# Substitutions in a nanobody designed against an archaeal Sm-like protein

Target, a putative snRNP Sm-like protein from Archaea: MMNANVNFTQERPFDLLNKSIGKQVLVRLKNNLSIRGKITSFDAHMNIVMDGAEELDSSGELKAKLGIILLRGGNIIFVSPT

Starting nanobody (VHH): DVQLVESGGGLVQPGGSLRLSCAASGFTSSIVAMGWFRQAPGKEREFIGAIDVSSGSTYYAVSEKGRFTISRDNSKNTLYLQMNSLRPEDTAVYYCAAWVPLRGSEAILTIGYWGQGTLVTVSS

Folding the sequences together gives this model.
């Protein structure tokens, strides 16, 4: 009964990233690195600026504090809230 | 020894335009992007946008609404920020920054160099 119209999400990918600005996230990269930090900005190509960024090792422990970084969008697998 | 020096700041009236420059001396091939930040009094430093040194592709914070344009003169290693339709809330110290790869990573760029900043005041 109208399910096709009701199931269409109107939330664009950038709307989801906008809701995450100022929040701590975990980013998984194609090279299996994980970065934790606050999203402060992003662009139309999914390049992400993070502040307070921390590189994590394979066990999830802090490997390095990176400060302000730019993550190139072509290397991101996912971004999730923490 | 890489040094970034901003210039072009000053007092400007609302609605006006201003072009900031960032001269890079000692520029190295390790620098892969350059960009602009600003910091208004009492606020955190805010990313404006960046330019990829090799491709010339520009990246702007989604909060930018097209009033600011980043460009670069490759022959002079000079980065520019063209600011139009300026408003009092654009008053800030504007900083140039340069990104380098983290341990040669193509995915992660860290800021290797900061400029000292140039003050822009937008006031009638």
């Amino acid at each position: 009964m109208m399910n096709a119209n009701v199931n269409f999400t109107q939330e664009r990918p950038f709307d989801l990233l906008n809701k995450s600005i100022g929040k701590q996230v975990l980013v998984r990269l194609k090279n299996n690195l994980s970065i934790r930090g606050k999203i402060t900005s992003f662009d139309a190509h999914m390049n992400i600026v993070m502040d307070g960024a921390e590189e994590l090792d394979s066990s999830g422990e802090l490997k390095a504090k990176l400060g302000i970084i730019l993550l190139r969008g072509g290397n991101i697998i996912f971004v999730s809230p923490t | 020894d890489v040094q970034l020096v901003e210039s072009g700041g000053g007092l400007v009236q609302p609605g006006g335009s201003l072009r900031l420059s960032c001269a890079a001396s000692g520029f190295t091939s390790s620098i892969v992007a350059m960009g602009w930040f600003r910091q208004a009094p009492g606020k955190e430093r805010e990313f404006i946008g960046a330019i990829d040194v090799s491709s010339g592709s520009t990246y702007y914070a989604v909060s930018e609404k097209g009033r600011f344009t980043i460009s670069r003169d490759n022959s002079k290693n000079t980065l520019y920020l063209q600011m139009n339709s300026l408003r009092p809330e654009d008053t800030a110290v504007y900083y140039c920054a340069a990104w380098v790869p983290l341990r040669g990573s193509e995915a992660i760029l860290t800021i290797g160099y900061w400029g000292q900043g140039t003050l822009v005041t937008v006031s009638s």

The site consists mainly of β-strands. It offers a hydrophobic surface, including target Leu29, Ile35, Val49, Leu66 and Ile68 through Leu71, together with polar residues such as Lys38, Asp43, Glu55, Arg72 and Asn75. The binder's CDR3 makes backbone hydrogen bonds to target Leu70 and Arg72, while CDR2 reaches target Asp43 and Arg72. From the binder's framework, Phe37 and Trp114 rest on target Ile68, Phe47 covers target Ser41 and Val49, Glu44 forms a salt bridge with target Lys38, and Val62 pairs with the backbone of target Phe42.

Numbering is sequential along each chain and follows no antibody scheme. All structures and binding effects are computed estimates that only experiments could confirm. Each variant is built on, and compared with, the best design so far, called the incumbent.

(1) A107V, in CDR3, leaves predicted binding about the same. Like alanine, valine makes a backbone hydrogen bond with target Arg72 and lies against target Asn75. Its two extra methyl groups find no new partner, and the starting design remains the incumbent.

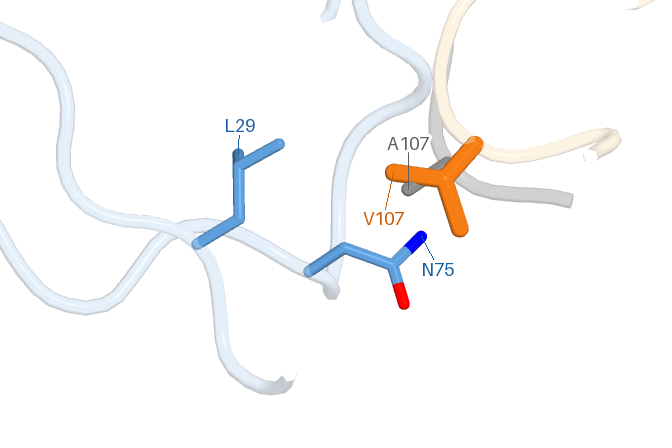
A107V beside target Leu29 and Asn75, with the old side chain in gray, the new one in orange and target residues in blue. Throughout, dashed lines are the polar contacts of just the one model drawn; the text counts only contacts that most of the models share.

(2) L109V, in CDR3, comes out behind in the prediction. Binder Leu109 engages target Leu70 twice, through a backbone hydrogen bond and through side-chain packing. With valine, the binder cannot be placed reliably on the target. Valine is shorter and branches at the β-carbon, next to the backbone, and either feature could be responsible.

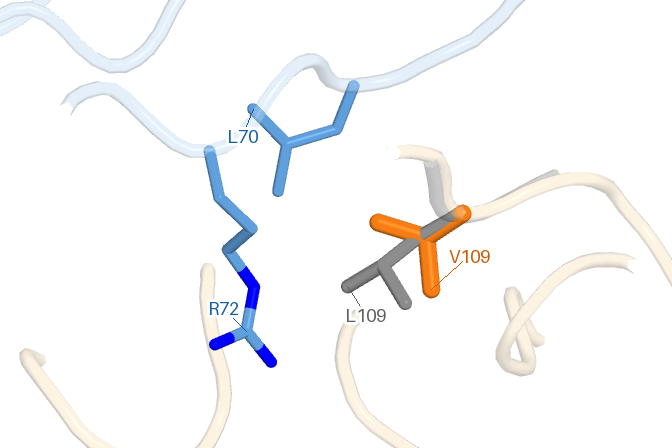
L109V with target Leu70 and Arg72.

(3) With L109I, predicted binding is weaker, and the arrangement of the complex is again uncertain. Isoleucine matches leucine in size and is similarly hydrophobic, but shares valine's β-branch. This suggests that side-chain shape matters beside target Leu70, and that lost volume alone is not the explanation.

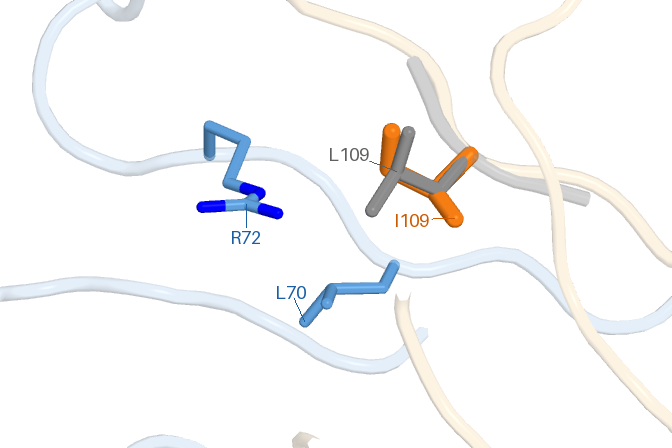
L109I with target Leu70 and Arg72.

(4) L109W is predicted to boost binding. Tryptophan keeps both interactions with target Leu70 and also packs against target Arg72. It has no β-branch, and its broad indole ring plausibly suits a place where it can cover a leucine and lie along an arginine at once. This variant becomes the incumbent.

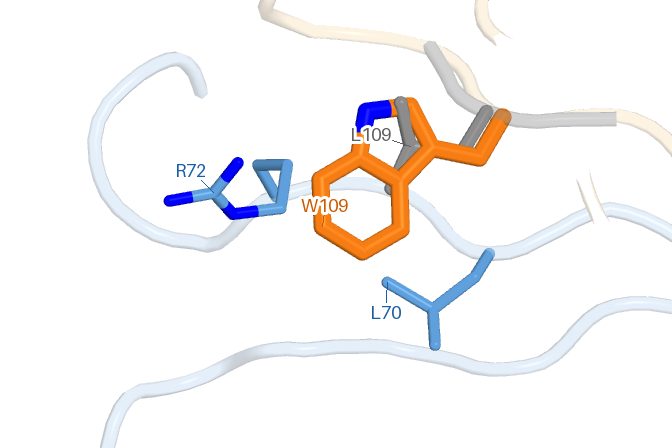
L109W with target Leu70 and Arg72.

(5) L102F+R103S+E106D+I111L, all in CDR3, is inferior by the score. Binder Phe102 keeps the contact with target Leu66 and adds target Glu55, but Ser103 gives up arginine's salt bridge to that glutamate. Binder Asp106 gains a hydrogen bond involving the backbone with target Arg72, Leu111 gains a backbone pairing with target Ile68, and Thr110 picks up packing on target Ile69. The lost salt bridge may outweigh these additions, although the four substitutions cannot be judged separately.

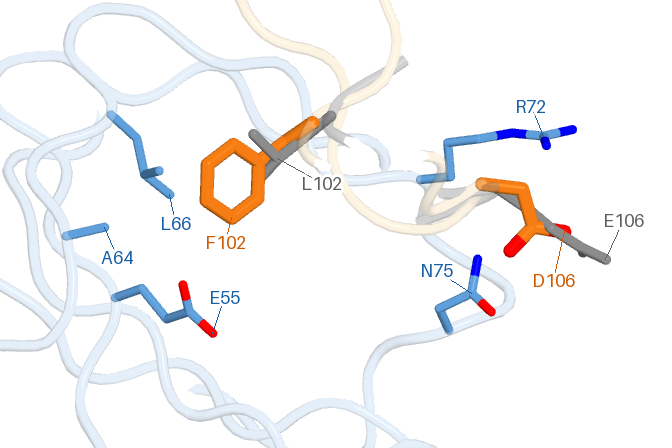
L102F and E106D with target Glu55, Ala64, Leu66, Arg72 and Asn75.

(6) A107V, now alongside binder Trp109, comes out behind in the prediction. Valine retains the interactions with target Arg72 and Asn75 and additionally reaches target Leu29. These contacts do not explain the decline, and the incumbent keeps alanine.

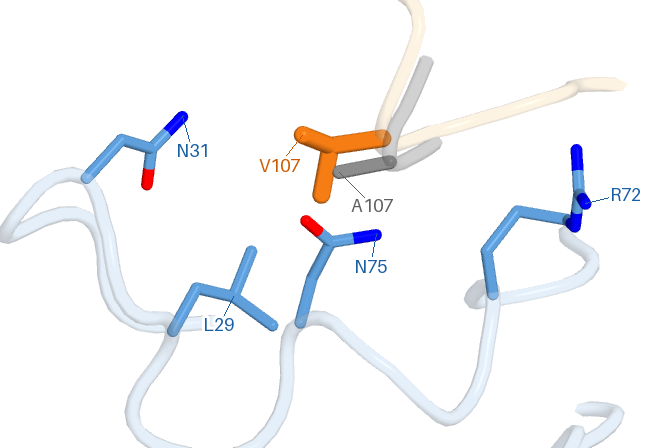
A107V with target Leu29, Asn31, Arg72 and Asn75.

(7) I108F, in CDR3, is predicted to diminish binding sharply. Binder Ile108 sits in a hydrophobic cluster formed by target Leu29, Ile35, Ile69 and Leu71. Phenylalanine touches all of these plus target Leu33 and Leu66, and binder Ile111 gains a backbone hydrogen bond with target Ile68. Touching more residues need not mean fitting better: the rigid ring is probably too large or too flat for this space.

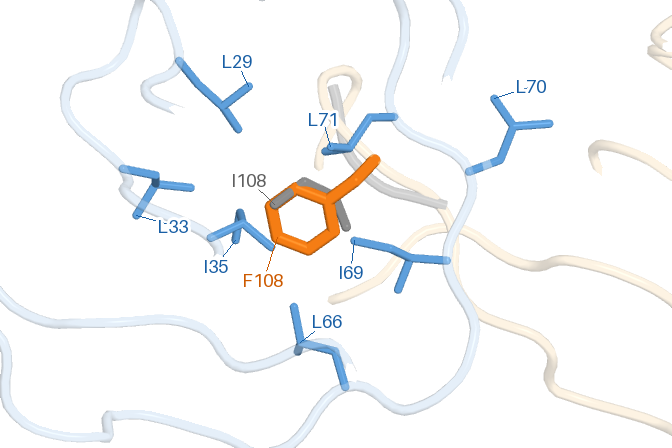
I108F among target Leu29, Leu33, Ile35, Leu66, Ile69, Leu70 and Leu71.

(8) With I108T, predicted binding is much weaker. Threonine holds on to target Ile69 and Leu71 but loses Leu29 and Ile35, and a new backbone bond between binder Ile111 and target Ile68 does not compensate. The smaller side chain probably underfills the cluster while bringing a hydroxyl into nonpolar surroundings. Together with I108F, this points to a narrow preference for a medium-sized aliphatic residue.

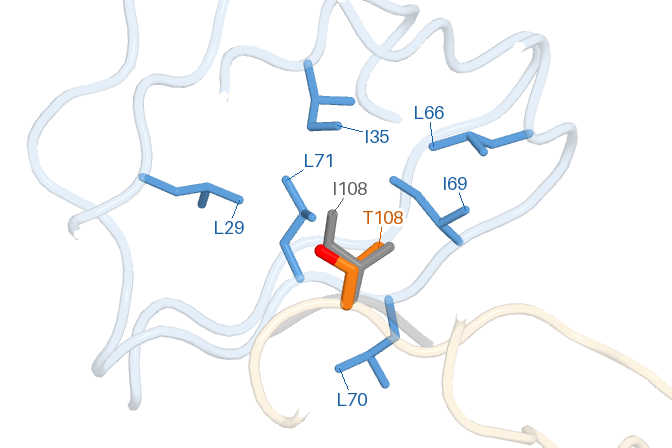
I108T among target Leu29, Ile35, Leu66, Ile69, Leu70 and Leu71.

(9) L102V+R103K+E106R+W109V, all in CDR3, comes out far behind in the prediction. No dependable model of the complex emerges, so the new contacts are unknown. The variant shortens the binder side chains that cover target Leu66 and Leu70, alters the partner of target Glu55, and introduces a positive charge near target Arg72. Valine at binder position 109 is already unfavorable in variant 2, but the other substitutions may contribute.

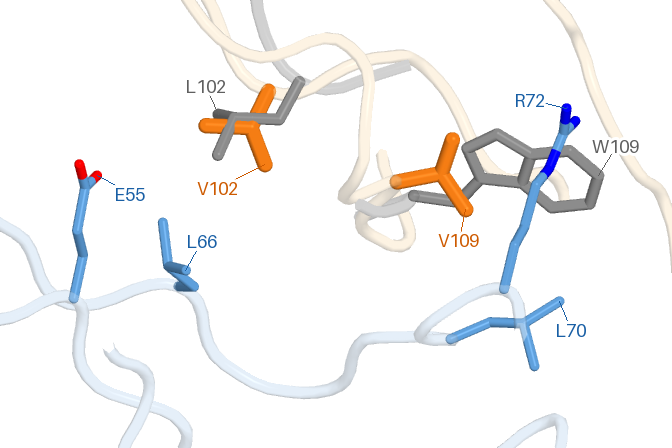
W109V and L102V with target Glu55, Leu66, Leu70 and Arg72.

(10) R103F is far inferior by the score. Binder Arg103 forms a salt bridge with target Glu55 while lying near the like charge of target Lys63. Phenylalanine would remove both the attraction and the repulsion, and the binder no longer has a well-defined placement. A reasonable inference is that the salt bridge is worth more than the repulsion costs, and that a nonpolar ring alone serves this charged patch poorly.

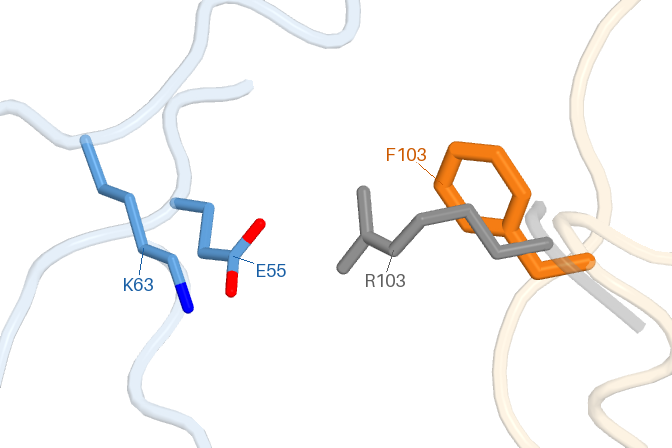
R103F with target Glu55 and Lys63.

(11) W109K is predicted to diminish binding. Lysine preserves the backbone bond and packing with target Leu70, but loses tryptophan's contact with target Arg72. A slender, flexible chain offers less surface than an indole, and its positive charge is likely unwelcome near the arginine.

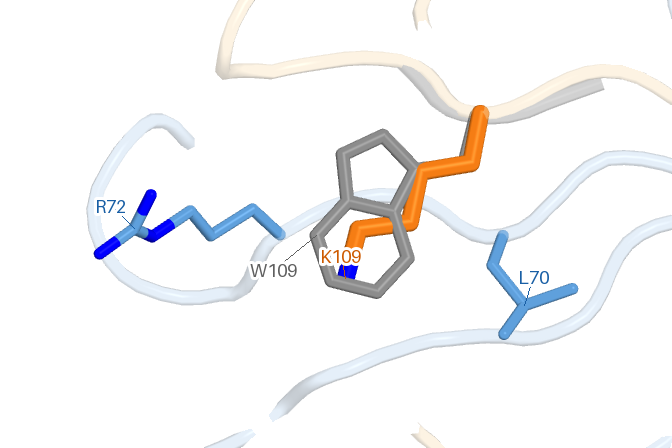
W109K with target Leu70 and Arg72.

(12) For Y59G, in CDR2, predicted binding is weaker. In the incumbent, binder Tyr59 lies against target Asp43, Asn47 and Leu70, whereas glycine makes no lasting contact. Loss of the ring's packing is the simplest explanation, although glycine may also loosen the local backbone.

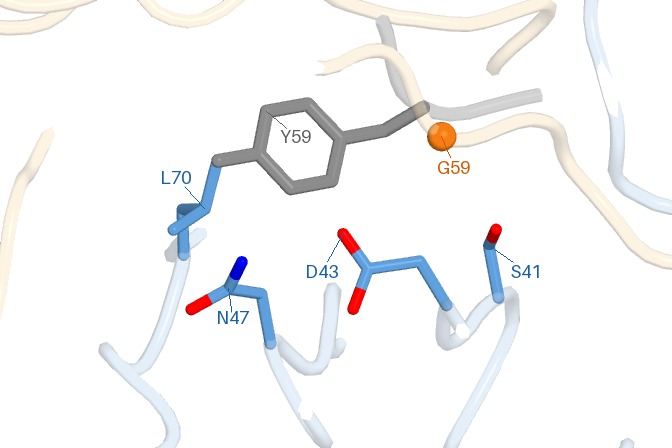
Y59G with target Ser41, Asp43, Asn47 and Leu70.

(13) W99Q, in CDR3, falls far behind in the prediction. Binder Trp99 covers target Ile69 and Leu70, while glutamine only grazes the latter. A smaller, polar side chain presumably leaves this hydrophobic stretch of strand poorly covered. The incumbent still differs from the start only by L109W.

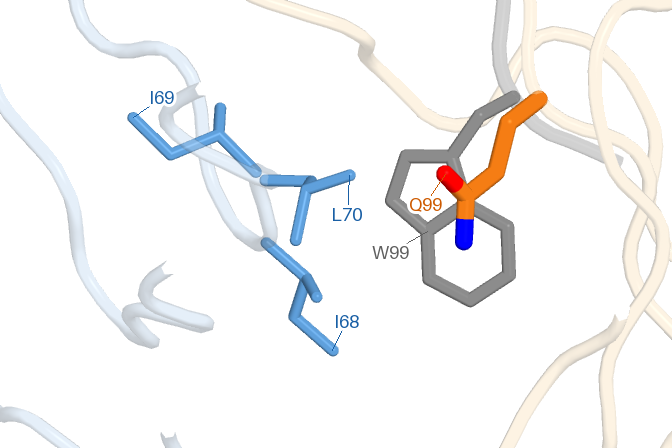
W99Q with target Ile68, Ile69 and Leu70.

(14) Y59F is superior by the score. Phenylalanine keeps tyrosine's contacts with target Asp43, Asn47 and Leu70 and adds Val49. Elsewhere, binder Ile111 gains a backbone hydrogen bond with target Ile68. Read with Y59G, the result suggests that the ring is the useful part, and that it settles more readily against nonpolar residues without the hydroxyl. The new incumbent carries Y59F+L109W.

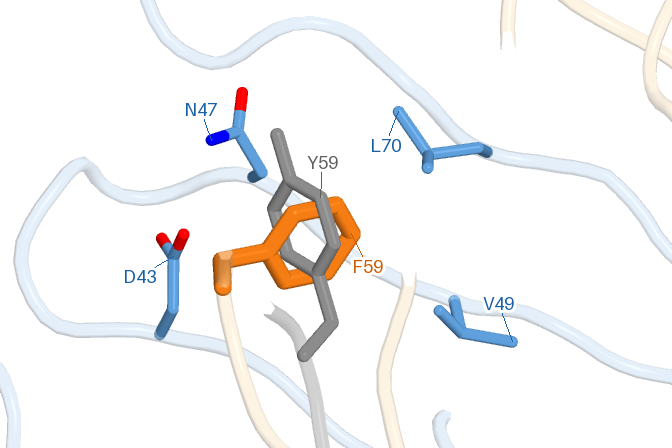
Y59F with target Asp43, Asn47, Val49 and Leu70.

(15) With A107V on this incumbent, predicted binding is weaker. Valine again adds target Leu29 to the existing interactions with target Arg72 and Asn75, but binder Thr110 loses a hydrogen bond to the backbone of target Leu66. The added bulk may shift the loop, though no such loss accompanies the decline in variant 6.

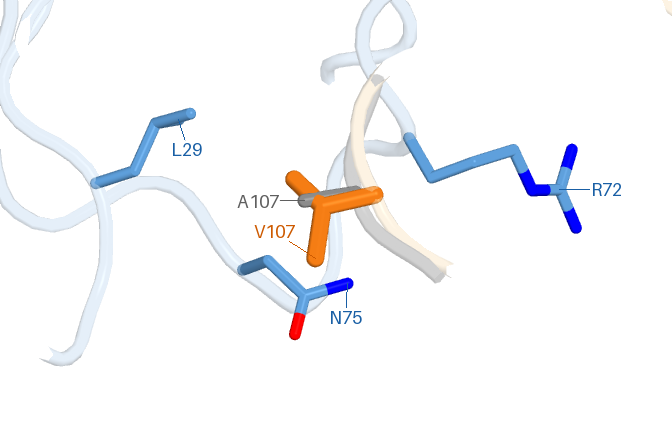
A107V with target Leu29, Arg72 and Asn75.

(16) W99F+S105T+E106D+A107V, all in CDR3, comes out ahead in the prediction. Binder Phe99 maintains packing on target Leu70, and Thr105, like serine, has no persistent partner. Binder Asp106 forms a salt bridge with target Arg72, which the longer glutamate only brushes. Binder Val107 keeps its backbone bond and contacts target Leu29, Asn31 and Asn75. Elsewhere, binder Val62 gains target Asp43, while Glu44 approaches the like charge of target Asp51. Binder Phe59 loses target Asn47, and binder Thr110 and Ile111 lose their hydrogen bonds to the target backbone. The new salt bridge is a plausible source of the gain, but no substitution is isolated, and A107V alone is neutral or unfavorable in earlier backgrounds. All four enter the incumbent.

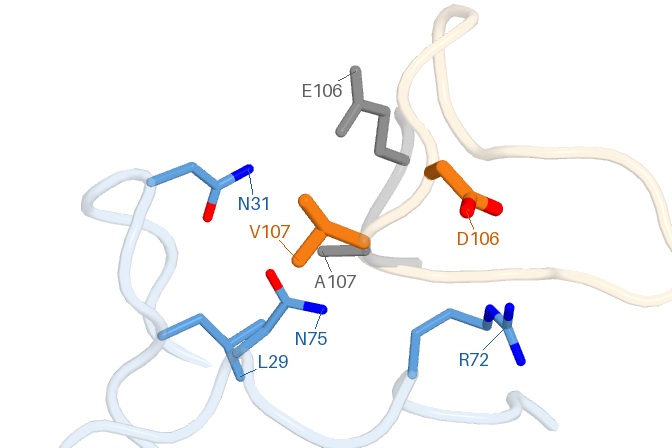
A107V and E106D with target Leu29, Asn31, Arg72 and Asn75.

(17) R103P is inferior by the score. Proline makes no stable contact, so the salt bridge to target Glu55 disappears, and the one between binder Asp106 and target Arg72 is lost too. Binder Thr105 gains a hydrogen bond to target Asn31 and packing on target Leu33. These changes at other positions suggest that proline reshapes the loop as well as removing a charge.

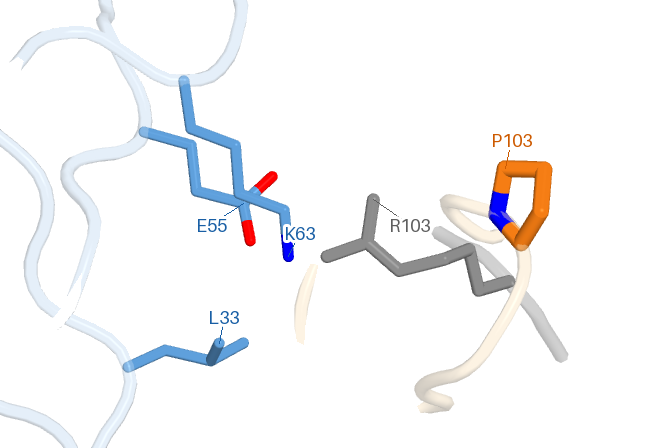
R103P with target Leu33, Glu55 and Lys63.

(18) F59D+F99T+R103N+D106N, spanning CDR2 and CDR3, is predicted to diminish binding greatly. The modelled complex is too uncertain for contacts to be read. The binder gives up two rings that rest on target Leu70 and the charges that pair with target Glu55 and Arg72, and its new Asp59 could repel target Asp43. Any of these changes may contribute.

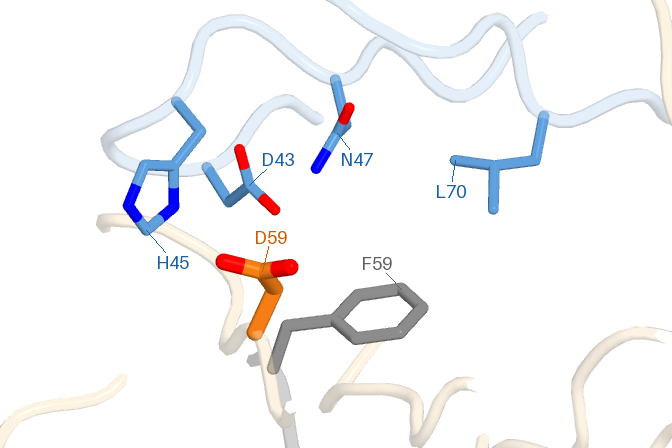
F59D with target Asp43, His45, Asn47 and Leu70.

(19) R103Y+T105H+V107Y+W109E, all in CDR3, comes out roughly level in the prediction. Binder Tyr103 has no consistent contact, but His105 now packs against and hydrogen-bonds to target Glu55. Binder Tyr107 adds target Lys30 to its packing and loses the backbone bond to target Arg72. Binder Glu109 retains tryptophan's contacts and, along with binder Asp52, forms a salt bridge to that arginine, while Asp106 loses its own. In addition, binder Thr110 bonds to the backbone of target Ile68, Glu44 moves away from target Asp51, and Val62 loses target Asp43. Gains and losses appear to cancel, suggesting that the same target charges can be served from different binder positions. The incumbent is retained.

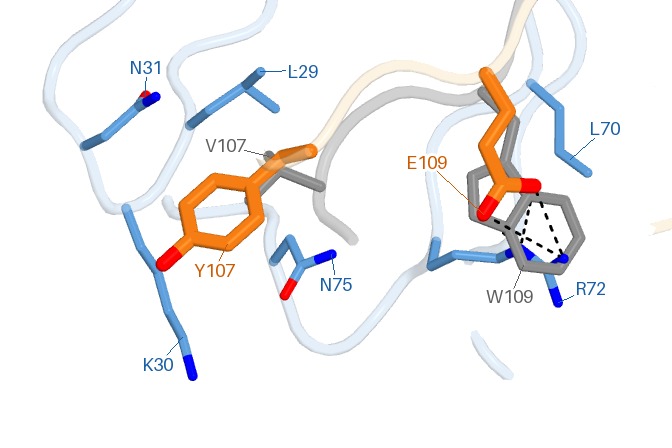
V107Y and W109E with target Leu29, Lys30, Asn31, Leu70, Arg72 and Asn75.

The best design overall is variant 16, which carries Y59F+W99F+S105T+E106D+A107V+L109W. Its predicted binding is much stronger than that of the starting nanobody, and its interface is modelled with confidence.

Final sequence: DVQLVESGGGLVQPGGSLRLSCAASGFTSSIVAMGWFRQAPGKEREFIGAIDVSSGSTFYAVSEKGRFTISRDNSKNTLYLQMNSLRPEDTAVYYCAAFVPLRGTDVIWTIGYWGQGTLVTVSS

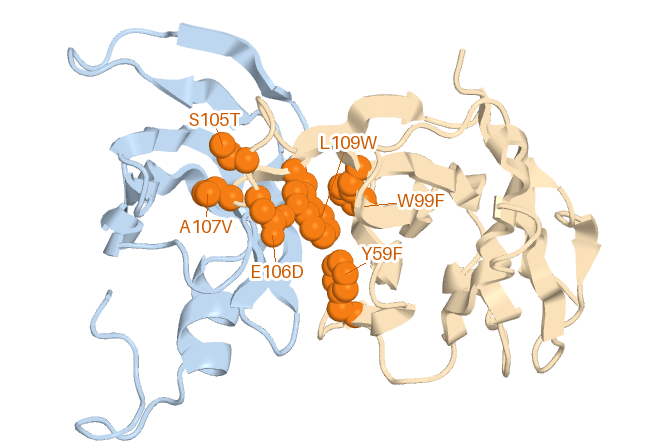
The whole final complex, with the target in pale blue, the binder in pale orange and the side chains that differ from the start as orange spheres.

Against this target, the predictions favor a CDR3 that pairs with the backbone of target Leu70 and Arg72 and covers the neighboring hydrophobic surface with well-fitting side chains. They prefer isoleucine at binder position 108, within the aliphatic cluster, and tryptophan at 109, across target Leu70 and Arg72. Aromatic rings are favored at binder positions 59 and 99, with phenylalanine at both in the best design. Binder Leu102 and Ile111 and the framework residues Phe37, Glu44, Phe47, Val62 and Trp114 complete the modelled interface, although none is tested individually.

The predictions also favor polar partners for target Glu55 and Arg72. Binder Arg103 and Asp106 fill these roles in the best design, and a combination containing His105 and Glu109 does about as well. Valine at binder position 107 features in an improvement only alongside other substitutions.

The binder changes that the predictions disfavor are a bulky ring or a small polar residue at 108, β-branching or lysine at 109, loss of the ring at 59 or 99, and removal of Arg103 without another polar partner for target Glu55. Additional contacts alone are a poor guide, since several variants gain them and still come out behind in the prediction.